# Editing a minibinder against a Spartinivicinus aminoacyl-tRNA hydrolase

Target, an aminoacyl-tRNA hydrolase from Spartinivicinus: MDSPKAYFVIRSDLELNSAKLAVQIGHGTDLIWQHQITDQASFNSWLDPKQGDRRKIVLEVKSLEKLTHLKEKLVNNGFYCYDIVDSGYNFVEANTQTGIVIFPTAVNNNTIKRLRVYK

Starting binder, 73 residues: GFPADPDMTPEQVAENMQFALNDAVSIIRNRGMPTDEATIRKRARGALVIYFDNVSDEMIDYLAREARKRLAQ

Backbone model:
């Protein structure tokens, strides 16, 4: 198993600038902490500087439709995924889902590995 | 029509179609979803969009037919 990582899958179709992207990663990180009881051992090893060292990987998908079905597949395969939703302060529409965060995991998964790094 | 993804070889298309089929059937079974045509087609599209940037009605029709066969077994 690899070192535990938190994966963020962010919608590239929203064309977020760097500041808006940073806020979404902040929201996703809040979700990890709020839900740490999901898997306390994975959470603790992710935080440990000698293990996960709070490592975060930011990936992209091109649409909400892809994101929704990707989440369903990952949950079906045993991953814990939480929706990153922005209240609309930074967007035209309120409660825009901008991505998901995958709770810290050391599990190697081909579905995640196929995703492109956010650019 | 054109291939669903112009960078994808026919072998990769076939492999990804098989992955999508397995995913669609797995989700329907694991979640105890209805096996009516609308449900199967929605799940077929959902599985295909993971692997292909362009999903045609022909791809959905094919996957739905194959998924229905597996779910009937």

The site is a charged, largely helical surface made of target Glu65, Lys66, His69, Leu70, Glu72, Lys73, Asn76 and Arg114, plus Lys62 in a loop. The binder meets it with two helices and the loop that follows helix 2. All structures and effects described here are computed predictions, untested by experiment.

Each variant edits the binder and is compared with the running best, initially the starting design.

## 1. p.Phe19Met, p.Ile27Leu and p.Ala47Met

In helix 1, Ile27 packs against target Asn76, while Phe19 has no steady target contact. Nor does Ala47 in helix 2.

Predicted binding is much stronger, and this variant becomes the running best. Met19 rests on target Arg114, Leu27 reaches Glu72 as well as Asn76, and Met47 grazes His69, Glu72 and Lys73. The backbones of binder Val49 and Phe52 also gain hydrogen bonds to target Lys66. Flexible methionines may fit well against the hydrocarbon stems of charged side chains, though no single edit can be credited.

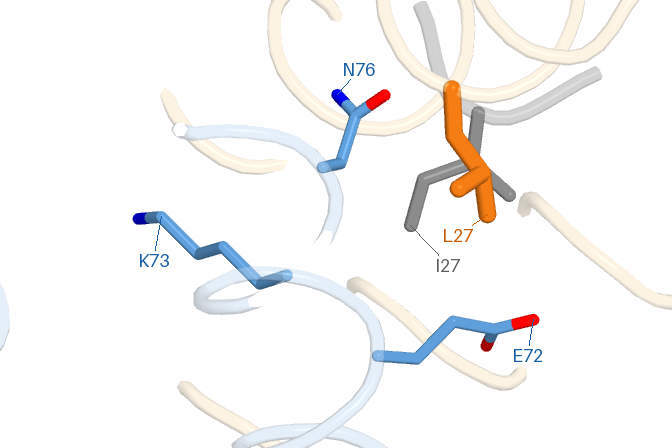
The p.Ile27Leu edit beside target Glu72, Lys73 and Asn76, with the old side chain gray, the new one orange and target residues blue. Throughout, dashed lines are the polar contacts of just the one model drawn; only those that persist from model to model count as bonds in the text.

## 2. p.Leu27Ile, p.Arg31Pro and p.Phe52Tyr

Leu27 lies against target Glu72 and Asn76, and Arg31, late in helix 1, brushes Val75 and Asn76. In the loop, Phe52 hydrogen-bonds through its backbone to target Lys66.

The variant has much weaker predicted binding. Ile27 and Tyr52 preserve their predecessors' contacts, but Pro31 has no steady partner. Proline lacks the backbone NH that a helix relies on, making it a plausible culprit.

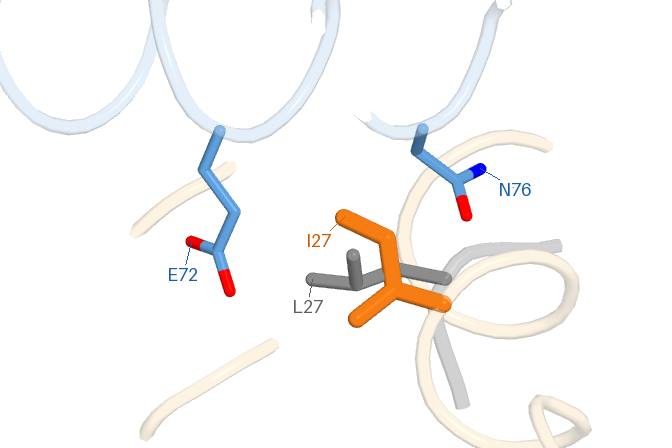
The p.Leu27Ile edit with target Glu72 and Asn76.

## 3. p.Asn30Gln, p.Ile50Arg and p.Tyr51Arg

Asn30 in helix 1 hydrogen-bonds to target Asn76. In helix 2, Ile50 nestles against target His69, Leu70 and Lys73, and Tyr51 hydrogen-bonds to Lys73.

Predicted binding is far weaker, with no reliable placement of the binder. The arginines probably trade hydrophobic packing for repulsion near target Lys73, and the longer glutamine may also fit poorly.

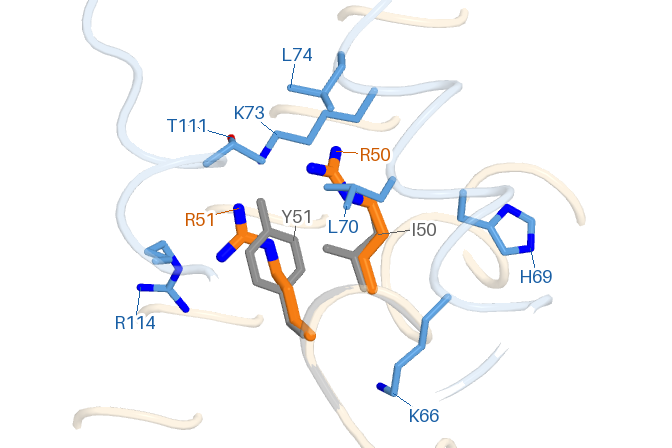
The p.Ile50Arg and p.Tyr51Arg edits laid onto the earlier pose, near target His69, Leu70, Lys73 and Arg114.

## 4. p.Leu27Glu, p.Met47Ala and p.Asp53Pro

Leu27 covers target Glu72 and Asn76, and Met47 lightly touches His69, Glu72 and Lys73. Loop residue Asp53 forms salt bridges with target Lys62 and Lys66.

Here predicted binding is much weaker, and the binding mode is uncertain. Glu27 would bring negative charge beside target Glu72, while Pro53 cannot pair with the lysines. Either could hurt, as could shortening Met47.

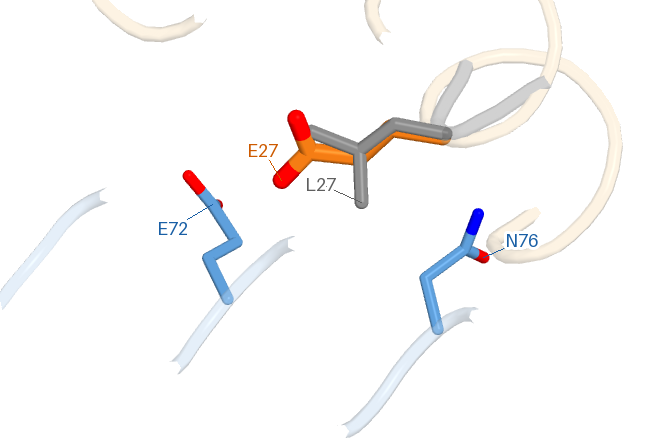
The p.Leu27Glu edit superimposed on the earlier pose, with target Glu72 and Asn76.

## 5. p.Leu27Thr, p.Arg45Asn and p.Asp53Trp

Leu27 sits on target Glu72 and Asn76. Arg45 in helix 2 pairs with target Glu65, and Asp53 with Lys62 and Lys66.

Much weaker binding is predicted, and no dependable pose emerges. Neutral residues at 45 and 53 cannot make those salt bridges, which likely compounds the loss of hydrophobic surface at 27.

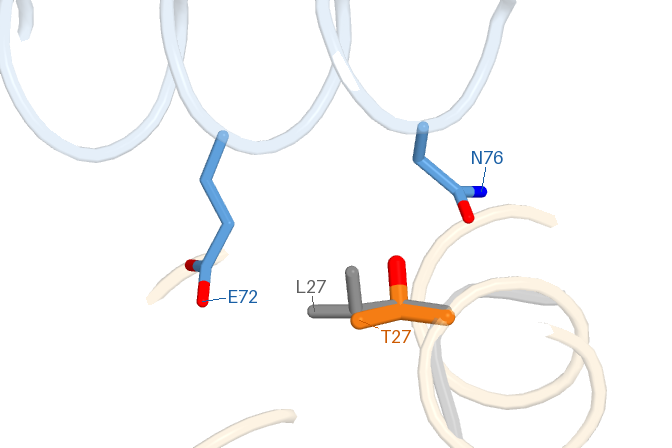
The p.Leu27Thr edit set on the earlier pose, beside target Glu72 and Asn76.

## 6. p.Asn16Asp

Asn16, in helix 1, hydrogen-bonds to target Arg114.

Predicted binding is essentially unchanged, so the edit is not kept. Asp16 forms a salt bridge with Arg114, while binder Leu27 loses contact with target Glu72. An exposed charge pair may gain little over a hydrogen bond, since water competes for both partners.

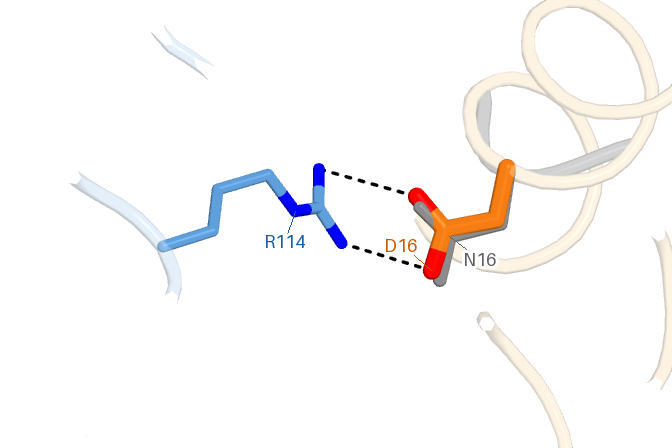
The p.Asn16Asp edit and target Arg114.

## 7. p.Met19Trp, p.Arg31Trp and p.Ile50Gln

Met19 leans on target Arg114, Arg31 skims Val75 and Asn76, and Ile50 packs against His69, Leu70 and Lys73.

The result is far weaker predicted binding, without a trustworthy pose. Polar glutamine probably suits the patch around target Leu70 poorly, and the tryptophans may be too bulky.

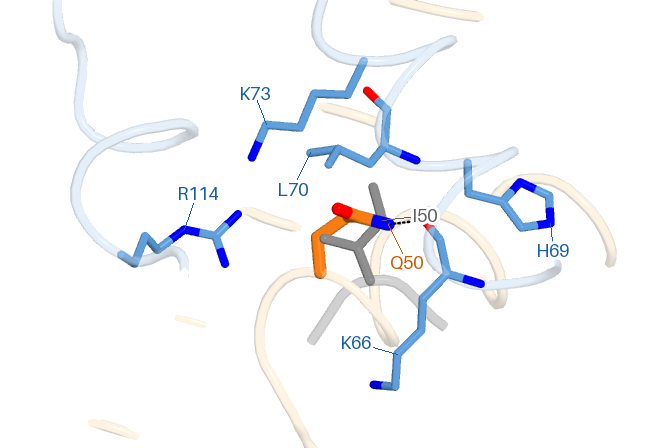
The p.Ile50Gln edit near target His69, Leu70 and Lys73.

## 8. p.Gln12Arg

Gln12, early in helix 1, has no lasting contact with the target.

Predicted binding stays about level, and the running best stands. Arg12 comes close to the like-charged target Arg114, but a mobile side chain at the rim can probably avoid most of the repulsion.

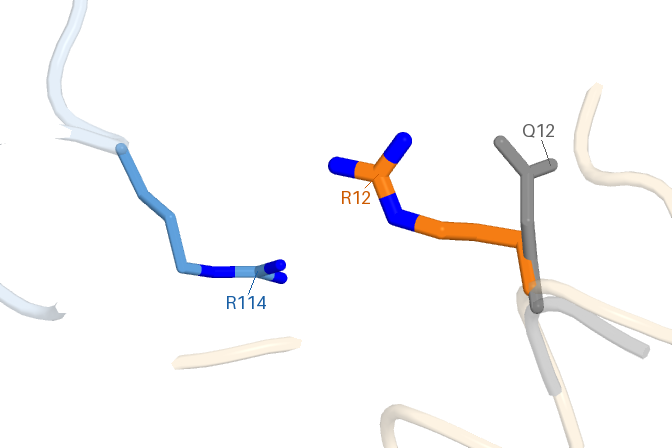
The p.Gln12Arg edit and target Arg114.

## 9. p.Met19Thr, p.Leu27Lys and p.Met47Ile

Met19 contacts target Arg114, Leu27 contacts Glu72 and Asn76, and Met47 just reaches His69, Glu72 and Lys73.

Binding is predicted to be much weaker, and the binder cannot be placed with confidence. Lys27 might pair with target Glu72, but it would also sit near Lys73. The shorter, branched residues at 19 and 47 may lack methionine's reach.

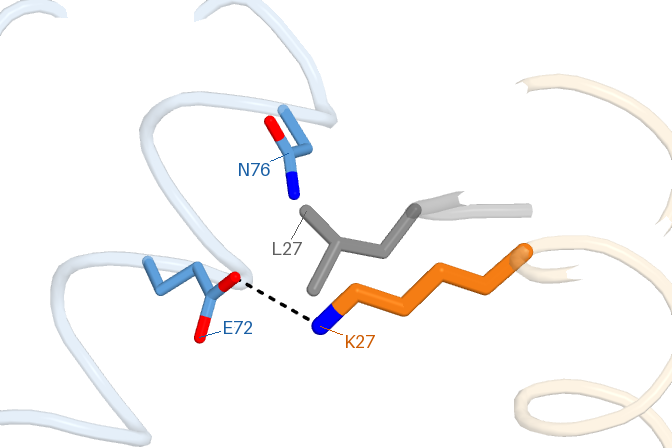
The p.Leu27Lys edit with target Glu72 and Asn76.

## 10. p.Met19Glu, p.Gly46Gln and p.Met47Ala

Met19 packs against target Arg114. In helix 2, Gly46 grazes target His69, and Met47 grazes His69, Glu72 and Lys73.

Predicted binding becomes far weaker, leaving the pose unresolved. Any attraction between Glu19 and target Arg114 is apparently insufficient. Gln46 may crowd His69, and both methionines are gone.

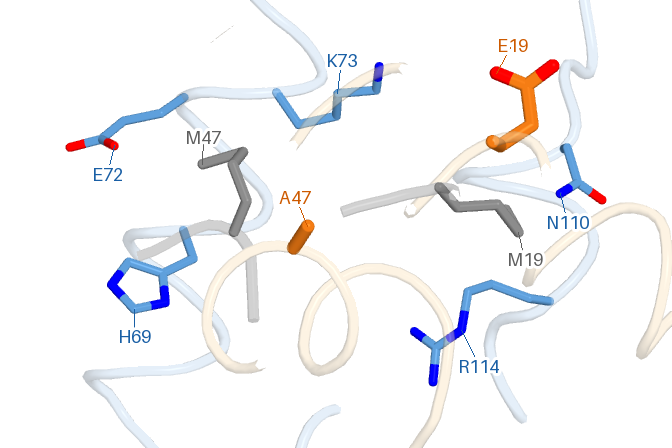
The p.Met19Glu and p.Met47Ala edits with target His69, Glu72, Lys73 and Arg114.

## 11. p.Asn30Ser

Asn30 makes a hydrogen bond with target Asn76.

This edit alone makes predicted binding much weaker. Ser30 still hydrogen-bonds to Asn76, so the contacts do not explain the loss. Asparagine's longer amide side chain may offer better geometry.

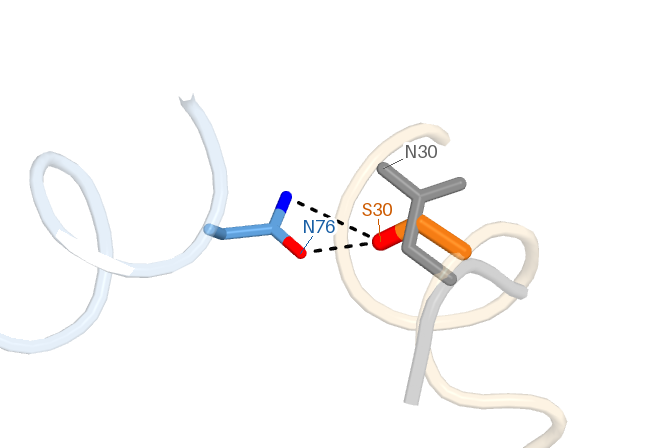
The p.Asn30Ser edit facing target Asn76.

## 12. p.Leu27Ile

Leu27 rests against target Glu72 and Asn76.

There is little change in predicted binding, and leucine stays. Ile27 touches the same residues, and binder Arg31 gains a salt bridge with target Glu72. With the two isomers nearly interchangeable, the gain in variant 1 probably comes from one or both methionines, and the loss in variant 2 from the edits at 31 or 52.

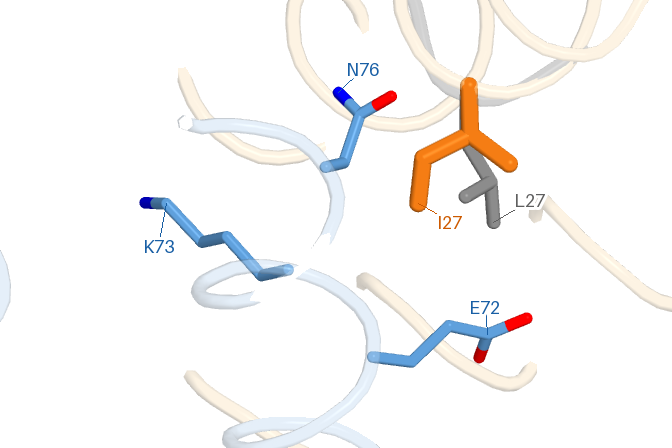
The p.Leu27Ile edit beside target Glu72, Lys73 and Asn76.

## 13. p.Leu27Trp

Again the starting point is Leu27, packed against target Glu72 and Asn76.

Far weaker binding is predicted, with no convincing pose. A space that takes leucine or isoleucine is probably too tight for an indole ring.

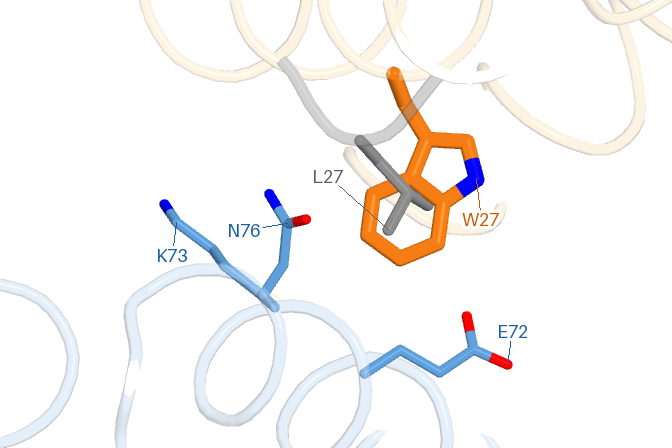
The p.Leu27Trp edit beside target Glu72, Lys73 and Asn76.

## 14. p.Asp23Tyr

Asp23, in helix 1, both packs against target Lys73 and forms a salt bridge with it.

Predicted binding is much weaker, and the binder's position becomes uncertain. Tyrosine removes the lysine's countercharge and adds bulk, both likely costly so near the middle of the interface.

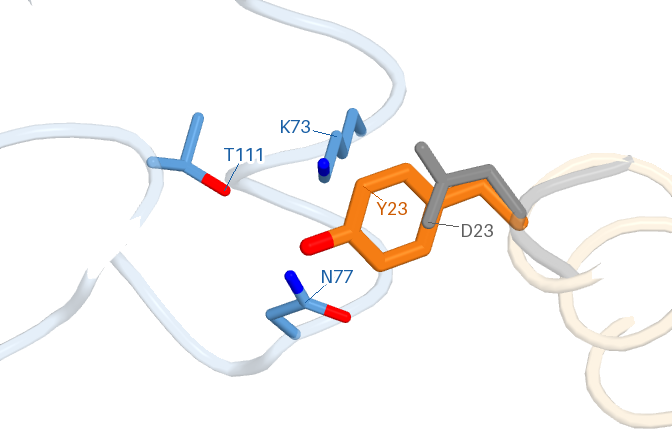
The p.Asp23Tyr edit overlaid on the earlier pose, near target Lys73, Asn77 and Thr111.

## 15. p.Thr39Ile

Thr39, in helix 2, makes no steady contact with the target.

Predicted binding is stronger, and the variant becomes the running best. Ile39 has no steady target contact either, but target Glu72 switches its salt bridge from binder Arg43 to Arg31. The Arg31 pairing also appears in variant 12 without benefit, so the contacts leave the gain unexplained. Isoleucine may steady the binder's own fold.

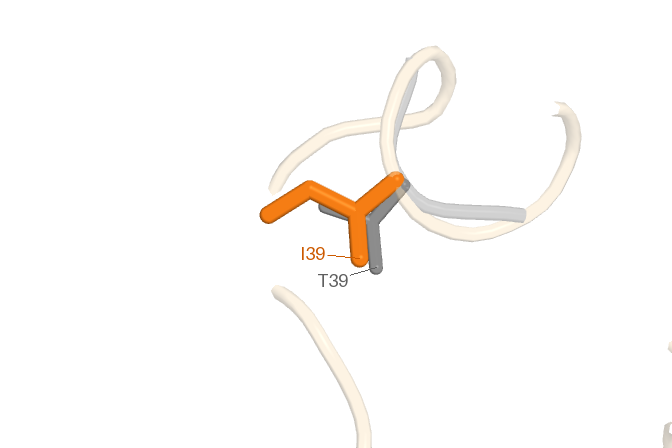
The p.Thr39Ile edit, with no target residue close enough to be drawn.

## 16. p.Gly46Ser

Gly46 makes only a glancing contact with target His69.

Against the new running best, predicted binding is much weaker, although Ser46 now packs against His69. Glycine probably lets helix 2 approach closely, so even a small side chain could get in the way.

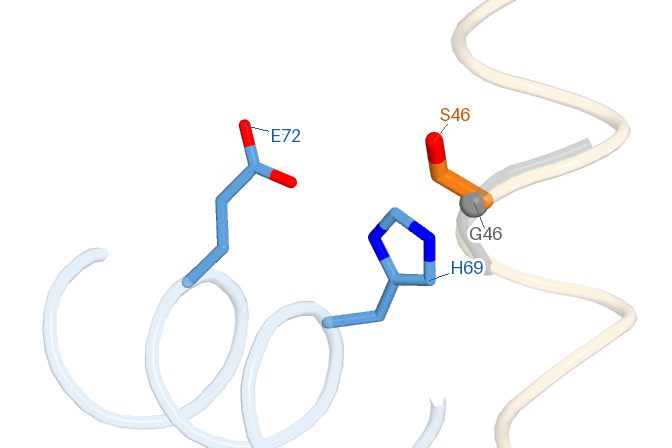
The p.Gly46Ser edit near target His69 and Glu72.

## 17. p.Ser26Ala

Ser26, in helix 1, hydrogen-bonds to target Asn76.

The edit gives far weaker predicted binding. Ala26 only brushes Asn76, and binder Arg43 regains its salt bridge with target Glu72. Alanine is serine without the hydroxyl, so the missing hydrogen bond is the likely cause.

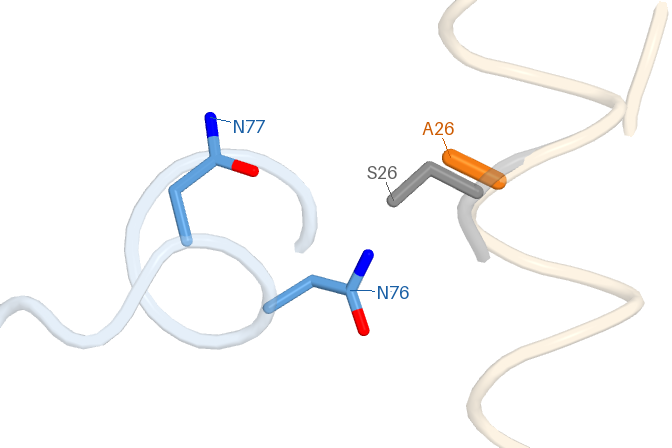
The p.Ser26Ala edit with target Asn76 and Asn77.

## 18. p.Ser26Thr, p.Asn30His and p.Gly46Leu

Ser26 and Asn30 both hydrogen-bond to target Asn76, and Asn30 now packs against it too. Gly46 skims target His69.

Predicted binding is much weaker, and no credible pose is found. Every edit adds bulk where even a conservative change has proved costly, so crowding is plausible at any of these positions.

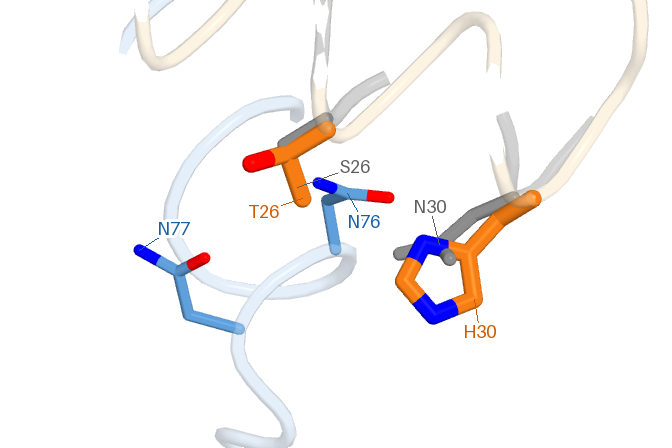
The p.Asn30His and p.Ser26Thr edits laid onto the earlier pose, with target Asn76 and Asn77.

## 19. p.Pro10Glu, p.Thr35Tyr and p.Arg43Tyr

Pro10 in helix 1, Thr35 in the loop between the helices and Arg43 in helix 2 all lack steady target contacts in the running best.

Weaker binding is predicted. Glu10 and Tyr35 find no steady partner, while Tyr43 packs against target Glu72. Binder Arg31 loses its salt bridge to Glu72, and Asn30 its packing on Asn76. The new ring may displace more useful contacts, though the other edits could contribute.

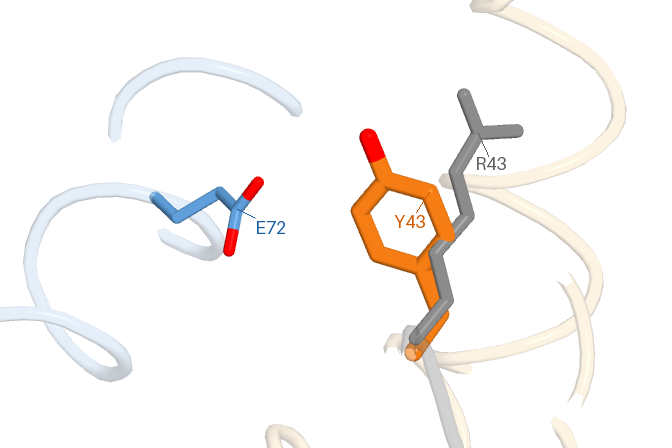
The p.Arg43Tyr edit beside target Glu72.

## What this target wants from a binder

The best design overall is variant 15, carrying p.Phe19Met, p.Ile27Leu, p.Thr39Ile and p.Ala47Met. Its modelled interface is confident, and its predicted binding is much stronger than the starting design's.

Final binder: GFPADPDMTPEQVAENMQMALNDAVSLIRNRGMPTDEAIIRKRARGMLVIYFDNVSDEMIDYLAREARKRLAQ

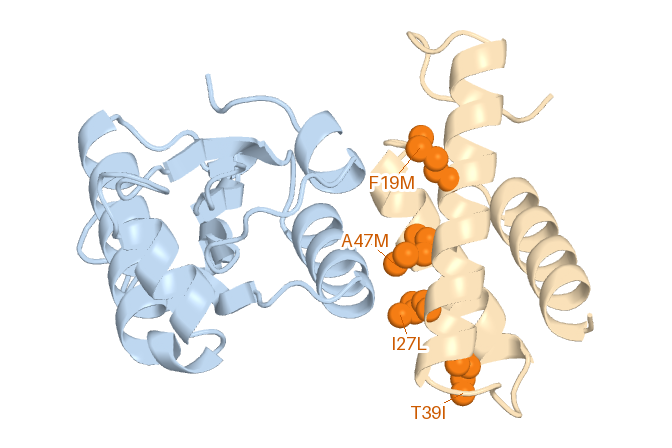
The final complex, with the target pale blue, the binder pale orange and side chains that differ from the start as orange spheres.

Single edits give the clearest guidance. The predictions favor binder Ser26 and Asn30 as hydrogen-bond partners for target Asn76, Asp23 opposite target Lys73, leucine or isoleucine at 27, and glycine at 46 facing target His69. They also favor isoleucine over threonine at 39, away from the interface.

Evidence elsewhere comes from combined edits and modelled contacts. It favors methionines at binder positions 19 and 47, with hydrophobic Val49 and Ile50 flanking target His69. Binder Tyr51 hydrogen-bonds to target Lys73, and the backbone at 49 and 52 to Lys66. Complementary charges complete the interface: binder Arg31 with target Glu72, Arg45 with Glu65, and Asp53 with Lys62 and Lys66.

The predictions argue against large rings at 23 or 27 and added bulk at 46 and, less directly, against proline at 31 and polar or charged residues at 27 or 50. Adding charge at rim positions 12 or 16 brings no predicted gain.